Scientist: The target is prefoldin from Fungi incertae sedis: MSKDIETQILKYEKFVNDTLKPKLKNELDLRDKIYDEISEYSKLNTKIEFIMENNLKKLRTKVDLGSNFYVNAEVKAEKHSEEIAKIKSHIKLVLETIQQILDLNSQEEE

The starting nanobody, numbered sequentially like the target, is: QVQLVESGGGLVQAGGSLRLSCAASGSLFPLSDAGWYRQAPGKQRELVAAITFVGRKDYADSVKGRFTLSRDNAKNTVYLQMNSLKPEDTAVYYCNVRDLRNYWGQGTQVTVSS

A model of the two together, with the target as the first chain:
Amino acid sequence: MSKDIETQILKYEKFVNDTLKPKLKNELDLRDKIYDEISEYSKLNTKIEFIMENNLKKLRTKVDLGSNFYVNAEVKAEKHSEEIAKIKSHIKLVLETIQQILDLNSQEEE
Amino acid sequence: QVQLVESGGGLVQAGGSLRLSCAASGSLFPLSDAGWYRQAPGKQRELVAAITFVGRKDYADSVKGRFTLSRDNAKNTVYLQMNSLKPEDTAVYYCNVRDLRNYWGQGTQVTVSS
Repeated sequence: MSKDIETQILKYEKFVNDTLKPKLKNELDLRDKIYDEISEYSKLNTKIEFIMENNLKKLRTKVDLGSNFYVNAEVKAEKHSEEIAKIKSHIKLVLETIQQILDLNSQEEE
Repeated sequence: QVQLVESGGGLVQAGGSLRLSCAASGSLFPLSDAGWYRQAPGKQRELVAAITFVGRKDYADSVKGRFTLSRDNAKNTVYLQMNSLKPEDTAVYYCNVRDLRNYWGQGTQVTVSS
């Protein structure tokens, strides 16, 4: 295998490891944090609804604000999901490029 | 969380062969580096064989020519084919998978009798 091809593969490997994998991990962590917050809010809302069934009017206003929380949280989570998909597609393209380089190197050495 | 399921260990006579398998859960396995380490009693854990997500392989000098590492991304599995086994290959073999985090298997015993 030529040193130029090995160097090119190492550059792509380094880019995925140093740039794309950390970005992917960060977006996954941020989305997971949002889902954890949604889960905690849902647990709290369920407890409040149970406790306050006898005094529904005040709590109904808080539940309406909670619905806006869920909508806003889902929009934020979707933004991270879109970014995750972009990063995964970028990594896939890099892997396909690496495979093409390896395939050409095998043909040249034959 | 990634779970690793190791199989293929056991007792074999010198000169024999074993094939270790490590199946990983999770959609990130194609991005992972994977490999096998081993630890004999009273010794430190040592690298046996590693394969990167781009397919670059590295082997310990003591196993070159006898052991072959491969991966199957469709099955989320890494394999170690161990041929011409020697008593000094006796150890607990641990699967290692590193995607965005580092994961270890529980270990599988390989015993090579003379």

Colleague: All structures and binding effects here are inferred by computation, not observed.

Scientist: How would binding shift if the binder took on Phe53→Trp and Arg56→Lys?

Colleague: It is predicted to weaken greatly. In the template, our best design so far, CDR2's Phe53 rests against target Glu13, Val16, Lys21 and Leu95, while Arg56 lies on target Leu10 and forms a salt bridge with Glu13. The variant has no reliable pose. Tryptophan may fit poorly, but the two effects can't be separated.

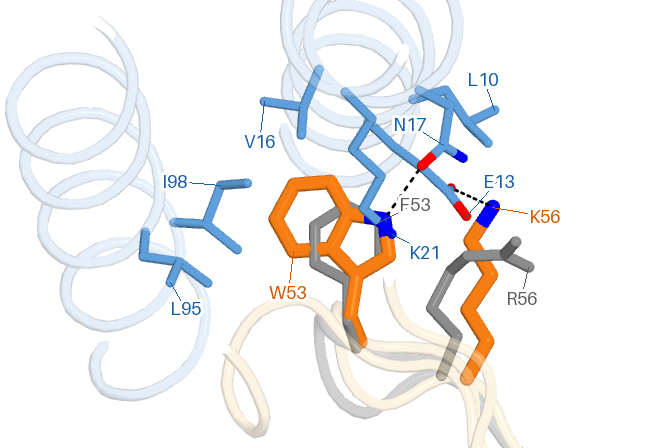
Phe53→Trp and Arg56→Lys near target Leu10, Glu13, Val16, Lys21 and Leu95, with old side chains gray, new ones orange and target residues blue. In every panel, a dashed line is a polar contact in that particular model; the text goes by what most predictions agree on, which may be fewer bonds.

Scientist: Does the variant with Asp99→Glu and Leu100→Gln show enhanced affinity?

Colleague: No, predicted affinity is sharply diminished. In CDR3, Asp99 only grazes target Lys21, but Leu100 nestles against target Lys21, Leu24 and Lys25. Lysine's long hydrocarbon stem makes a good nonpolar partner, which polar glutamine may suit less well. With two changes and an uncertain pose, that remains a guess.

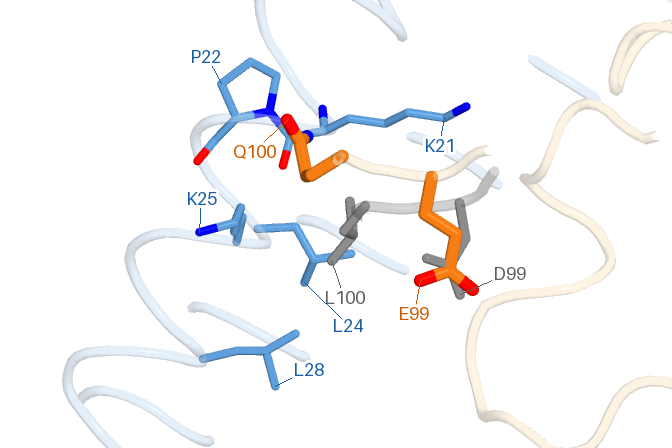
Leu100→Gln and Asp99→Glu, laid onto the template's pose, near target Lys21, Leu24 and Lys25.

Scientist: With Val54→Met and Arg101→Gln, does the binder gain or lose affinity?

Colleague: It loses affinity in the model. Val54 touches target Ile9, Glu13 and Ile98; methionine trades Ile9 for Leu95. Glutamine removes the positive charge that Arg101 holds near target Lys25, and binder Asp33 no longer sits near the like-charged target Glu13. Less repulsion should help, so methionine's fit is a suspect, though unproven.

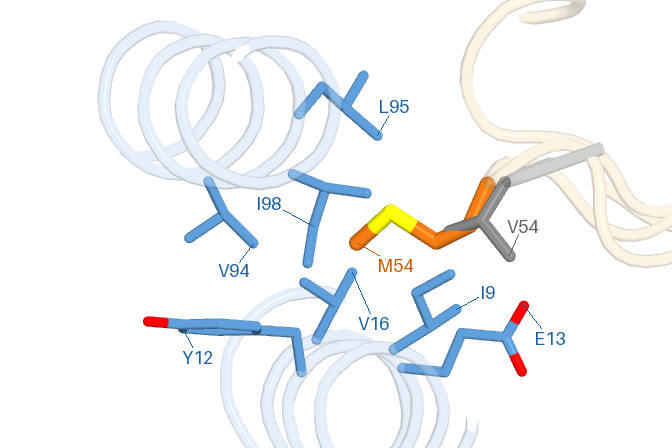
Val54→Met near target Ile9, Glu13, Leu95 and Ile98.

Scientist: What happens if we go with Phe53→Arg and Val54→His?

Colleague: Predicted binding gets much weaker, and no dependable pose emerges. Both original side chains cover largely nonpolar helix surface, including target Ile9, Val16, Leu95 and Ile98. Burying charged or polar groups there is probably costly.

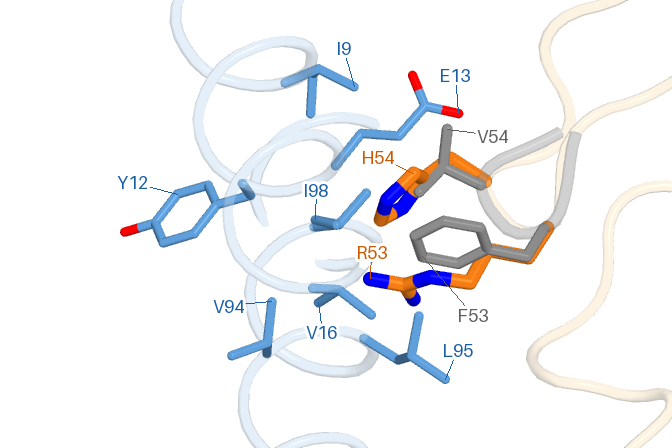
Phe53→Arg and Val54→His, laid onto the template's pose, near target Ile9, Glu13, Val16, Leu95 and Ile98.

Scientist: Does Arg98→Gln bring about stronger binding?

Colleague: No, computed binding roughly matches the template's. Neither side chain keeps a lasting contact with the target from this CDR3 position. Binder Asp33 again loses its proximity to target Glu13, without evident benefit. The template is still the starting design.

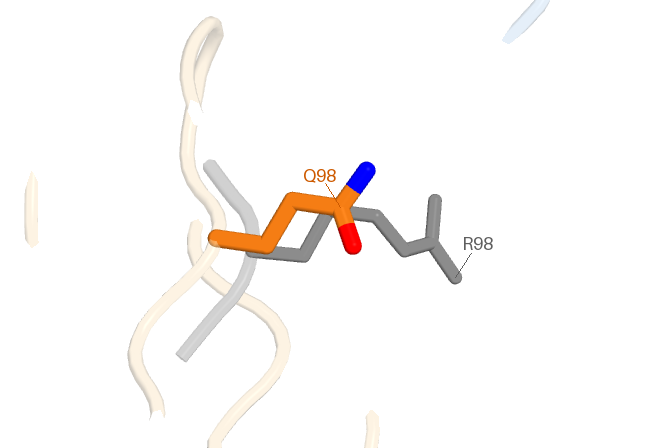
Arg98→Gln, with no target residue close enough to draw.

Scientist: Will the target be bound less tightly after Arg101→His?

Colleague: No, about equally tightly, by prediction. Mostly neutral histidine settles against target Lys25, where arginine brings a like charge. That repulsion apparently costs little, so Arg101 stays.

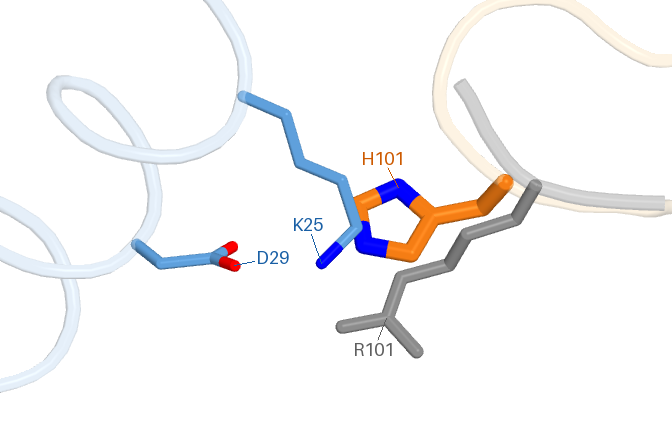
Arg101→His near target Lys25 and Asp29.

Scientist: How would binding shift with Phe53→Leu and Leu100→Phe?

Colleague: It would likely weaken. The swap takes a ring away from target Val16 and Leu95 and offers one to the patch around target Leu24. The resulting pose is too uncertain to show which substitution matters.

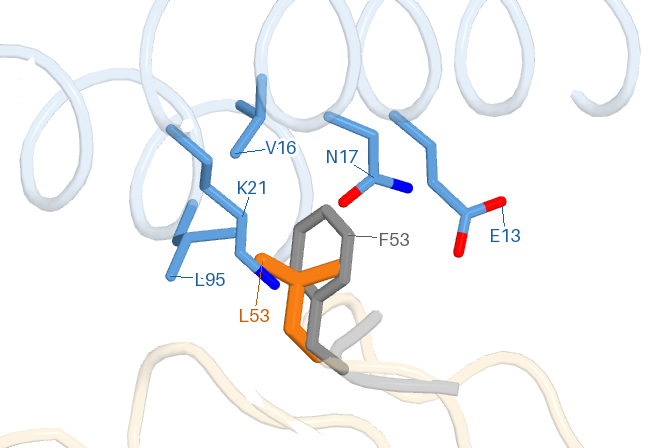
Phe53→Leu near target Glu13, Val16, Asn17, Lys21 and Leu95.

Scientist: Is affinity enhanced by Ser27→Asp with Leu100→Phe?

Colleague: Yes, the prediction is enhanced affinity. In CDR1, Ser27 only brushes target Lys88, whereas aspartate makes a salt bridge with it. Phe100 keeps leucine's partners, target Lys21, Leu24 and Lys25, using a broader face. Binder Leu31 also comes to lean on Lys21. Binder Thr52 stops pressing against target Glu13, and the like-charge encounters of binder Asp33 and Arg101 disappear. Neither substitution can take sole credit, and both enter the template.

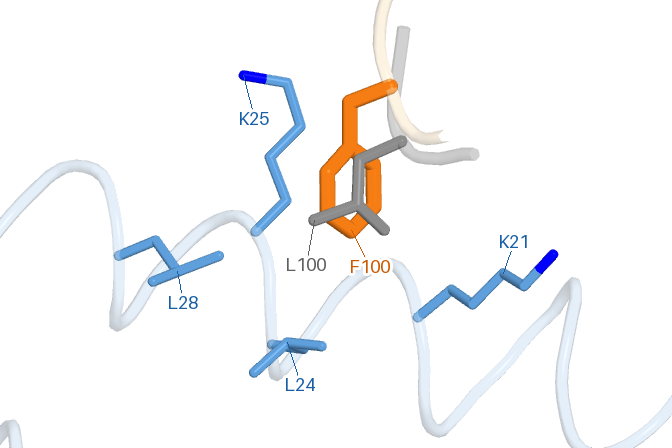
Leu100→Phe near target Lys21, Leu24, Lys25 and Leu28.

Scientist: Does the next step, Arg56→Met, gain or lose affinity?

Colleague: Neither; predicted affinity is about conserved. Methionine lies against target Glu6, giving up arginine's contact with Leu10 and salt bridge with Glu13. Binder Thr52 loses its hydrogen bond to Glu13 too. Those polar links seem dispensable, perhaps because water competes for them. The template keeps arginine.

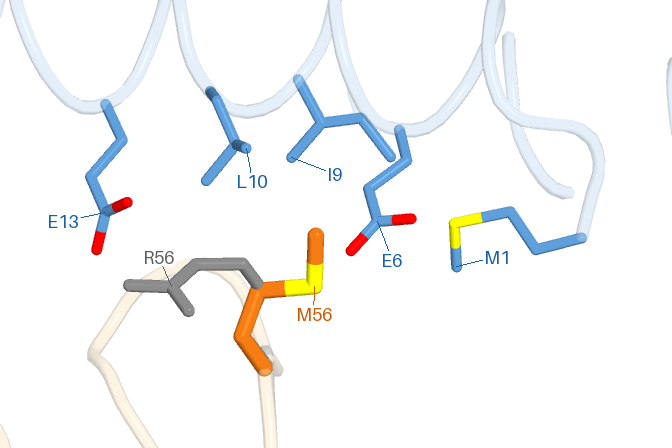
Arg56→Met near target Glu6, Leu10 and Glu13.

Scientist: What happens if we go with Phe53→Leu alone?

Colleague: Modelled binding gets far weaker. In this template Phe53 spans target Glu13, Val16, Asn17, Lys21 and Leu95. Leucine misses Asn17 and Lys21, while binder Leu31 slips off Lys21 and binder Val54 off target Ile9. Being hydrophobic is apparently not enough: the ring seems to fill this spot and help seat its neighbors.

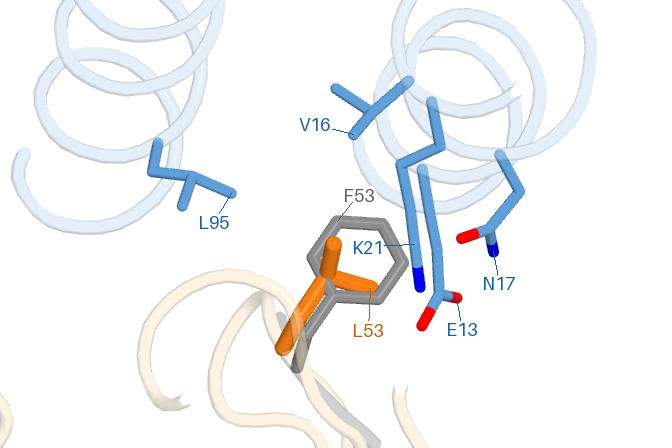
Phe53→Leu near target Glu13, Val16, Asn17, Lys21 and Leu95.

Scientist: Do Val54→Tyr and Arg56→Phe bring about stronger binding?

Colleague: No, binding is expected to weaken severely, with no trustworthy pose. Two rings replace the contacts with target Ile9, Leu10, Glu13 and Ile98. Since position 56 tolerates methionine, losing the salt bridge is unlikely to be the whole explanation. Crowding by either ring is plausible.

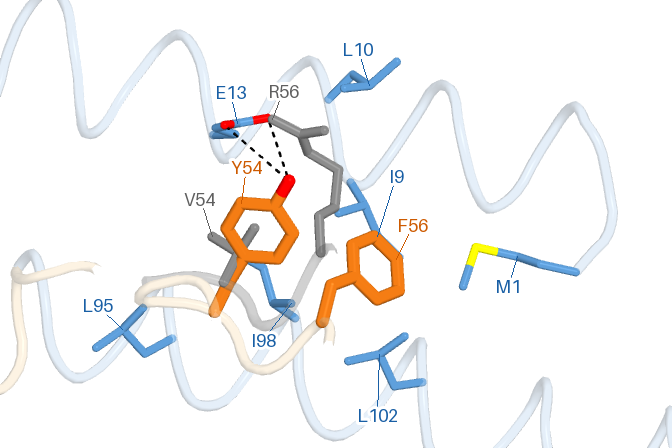
Val54→Tyr and Arg56→Phe near target Ile9, Leu10, Glu13 and Ile98.

Scientist: Will the target be bound less tightly after Asp27→Tyr and Phe53→Tyr?

Colleague: Yes, much less tightly in the prediction. Tyr27 lacks the charge to pair with target Lys88, and Tyr53 adds a hydroxyl to a ring that sits by target Val16 and Leu95. Either could hurt, and the model cannot place this variant with confidence.

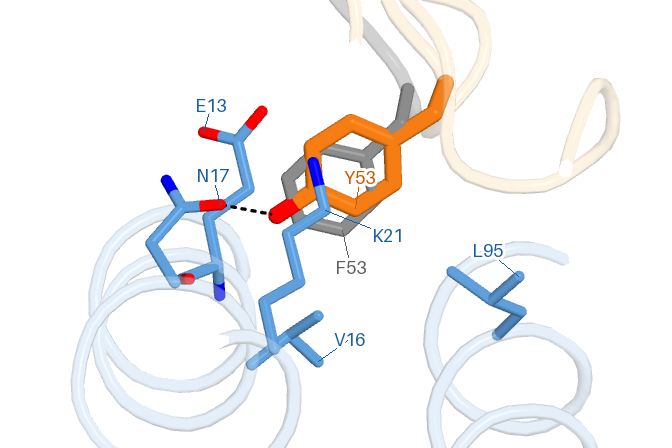
Phe53→Tyr near target Glu13, Val16, Asn17, Lys21 and Leu95.

Scientist: How would binding shift if the binder took on Pro30→Phe?

Colleague: It would probably strengthen. In CDR1, proline makes only glancing contact with target Leu95. Phenylalanine reaches target Lys88, Ile91 and Lys92, where an isoleucine and two lysine stems offer nonpolar surface. Covering that patch likely explains the gain, and Phe30 joins the template.

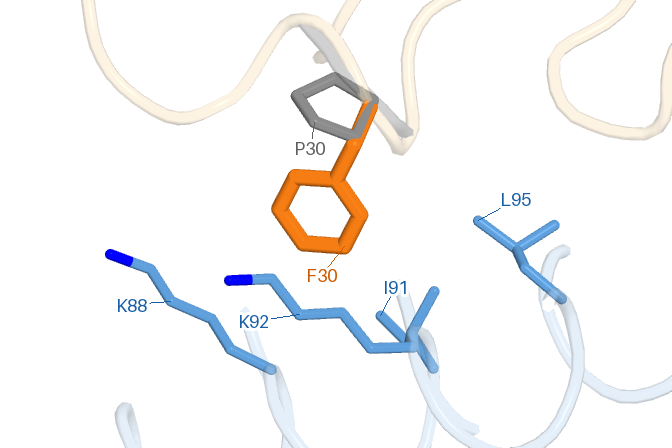
Pro30→Phe near target Lys88, Ile91, Lys92 and Leu95.

Scientist: Does the variant with Ala34→Val and Thr52→Ser show enhanced affinity?

Colleague: No, computed affinity is comparable. Position 34 has no sustained target contact with either side chain. In CDR2, serine keeps threonine's hydrogen bond to target Glu13 but loses the close packing against it, so the extra methyl seems to add little. Neither change is kept.

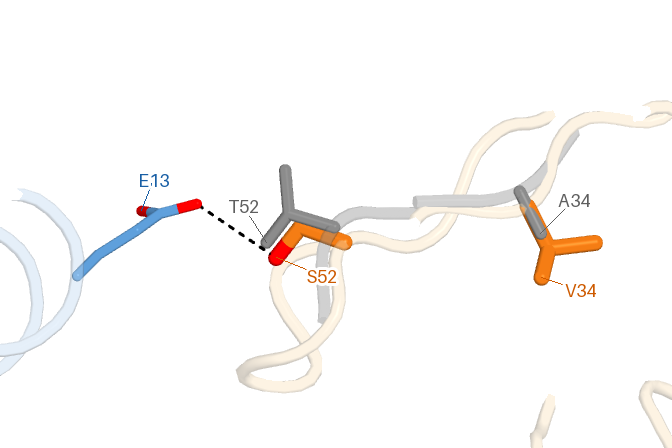
Thr52→Ser and Ala34→Val, with target Glu13.

Scientist: Do Leu31→Tyr and Arg56→Asn gain or lose affinity?

Colleague: They lose affinity, according to the model. Tyr31 keeps leucine's backbone hydrogen bond to target Lys21 and its contacts with Lys21 and Ile91, and adds target Leu24. But short Asn56 leaves target Leu10 and hardly reaches Glu13. Binder Thr52 loses its hydrogen bond, and binder Val54 parts from target Ile98. CDR2 may be loosening, though either substitution could be responsible.

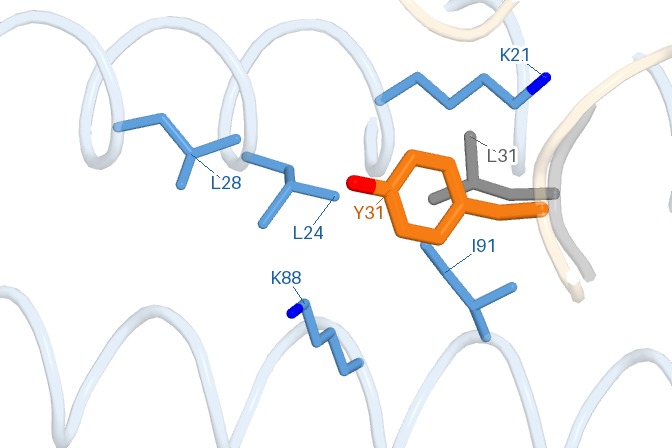
Leu31→Tyr near target Lys21, Leu24 and Ile91.

Scientist: What happens if we go with Phe100→Tyr?

Colleague: Predicted binding gets weaker. Phe100 now covers target Lys21, Leu24, Lys25 and Leu28, while tyrosine holds only Lys25 and Leu28. Its hydroxyl probably prefers water and shifts the ring off part of this nonpolar patch.

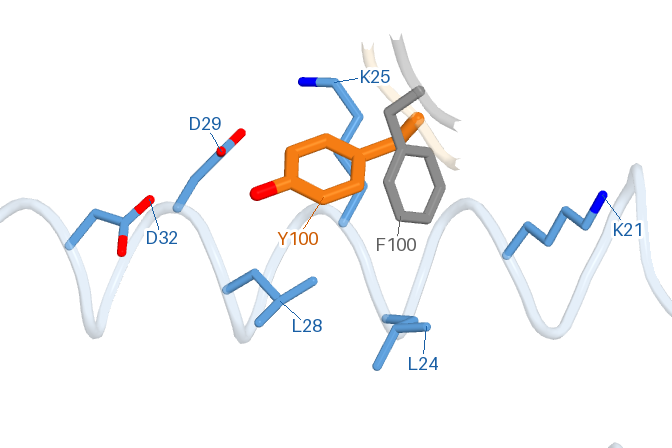
Phe100→Tyr near target Lys21, Leu24, Lys25 and Leu28.

Scientist: Does Thr52→Val bring about stronger binding?

Colleague: No, it is expected to bind about as well as the template. Valine has threonine's shape without the hydroxyl, so it loses the hydrogen bond and only skims target Glu13. Binder Arg56 also leaves target Leu10. Again that hydrogen bond looks optional, and threonine stays.

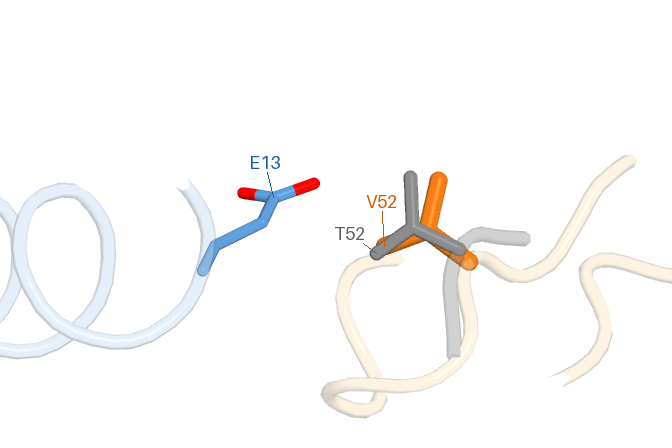
Thr52→Val beside target Glu13.

Scientist: Will the target be bound less tightly after Phe30→Arg and Phe53→Leu?

Colleague: Yes, far less tightly in the model. Arg30 abandons target Lys88, Ile91 and Lys92 for Leu95, perhaps repelled by the lysines. Leu53 retains only target Glu13 and Leu95, and binder Leu31 no longer leans on target Lys21. Leu53 alone is already very damaging in the predictions, so arginine's share is unclear.

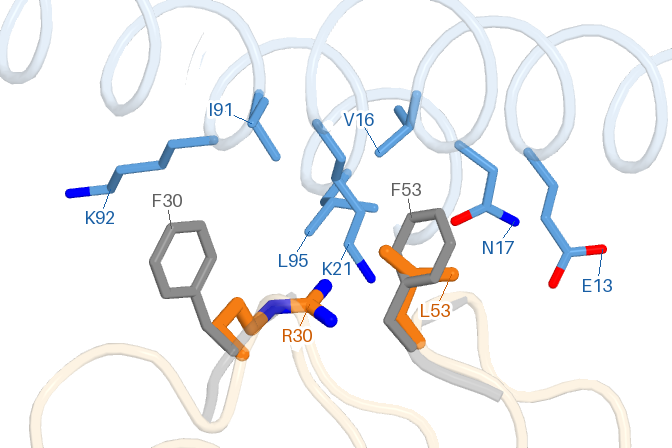
Phe53→Leu and Phe30→Arg near target Glu13, Val16, Lys21, Ile91, Lys92 and Leu95.

Scientist: Which design is best overall?

Colleague: The one carrying Ser27→Asp, Pro30→Phe and Leu100→Phe. It is predicted to bind far better than the start, with a confidently modelled interface. Its sequence is: QVQLVESGGGLVQAGGSLRLSCAASGDLFFLSDAGWYRQAPGKQRELVAAITFVGRKDYADSVKGRFTLSRDNAKNTVYLQMNSLKPEDTAVYYCNVRDFRNYWGQGTQVTVSS

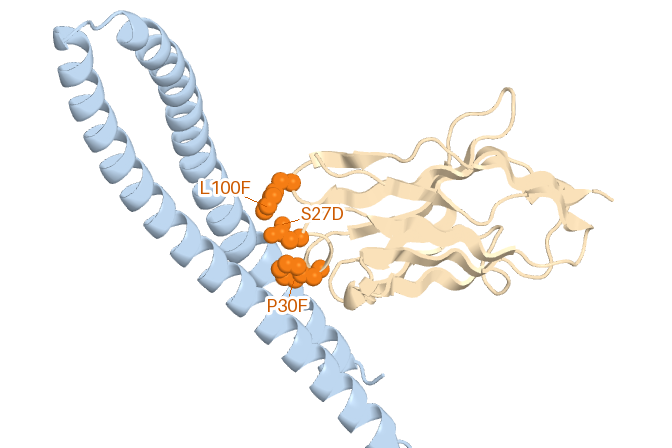
The final complex, with the target pale blue, the binder pale orange and side chains that differ from the start as orange spheres.

Scientist: So what does this target want from a binder?

Colleague: The predictions favor nonpolar side chains fitted against its helices, lysine stems included. Three binder phenylalanines carry much of the interface: Phe53 across target Glu13, Val16, Asn17, Lys21 and Leu95; Phe30 on Lys88, Ile91 and Lys92; and Phe100 on Lys21, Leu24, Lys25 and Leu28. Binder Leu31 and compact Val54 support them, and an acid at position 27 complements target Lys88, though its own contribution isn't isolated. The polar links from binder positions 52 and 56 to target Glu13 appear negotiable, and the changes tried at 34, 98 and 101 show no benefit.

The predictions argue most directly against leucine at binder position 53 and tyrosine at 100. Larger or polar replacements at 53 and 54 also fare poorly, though only paired substitutions support that warning.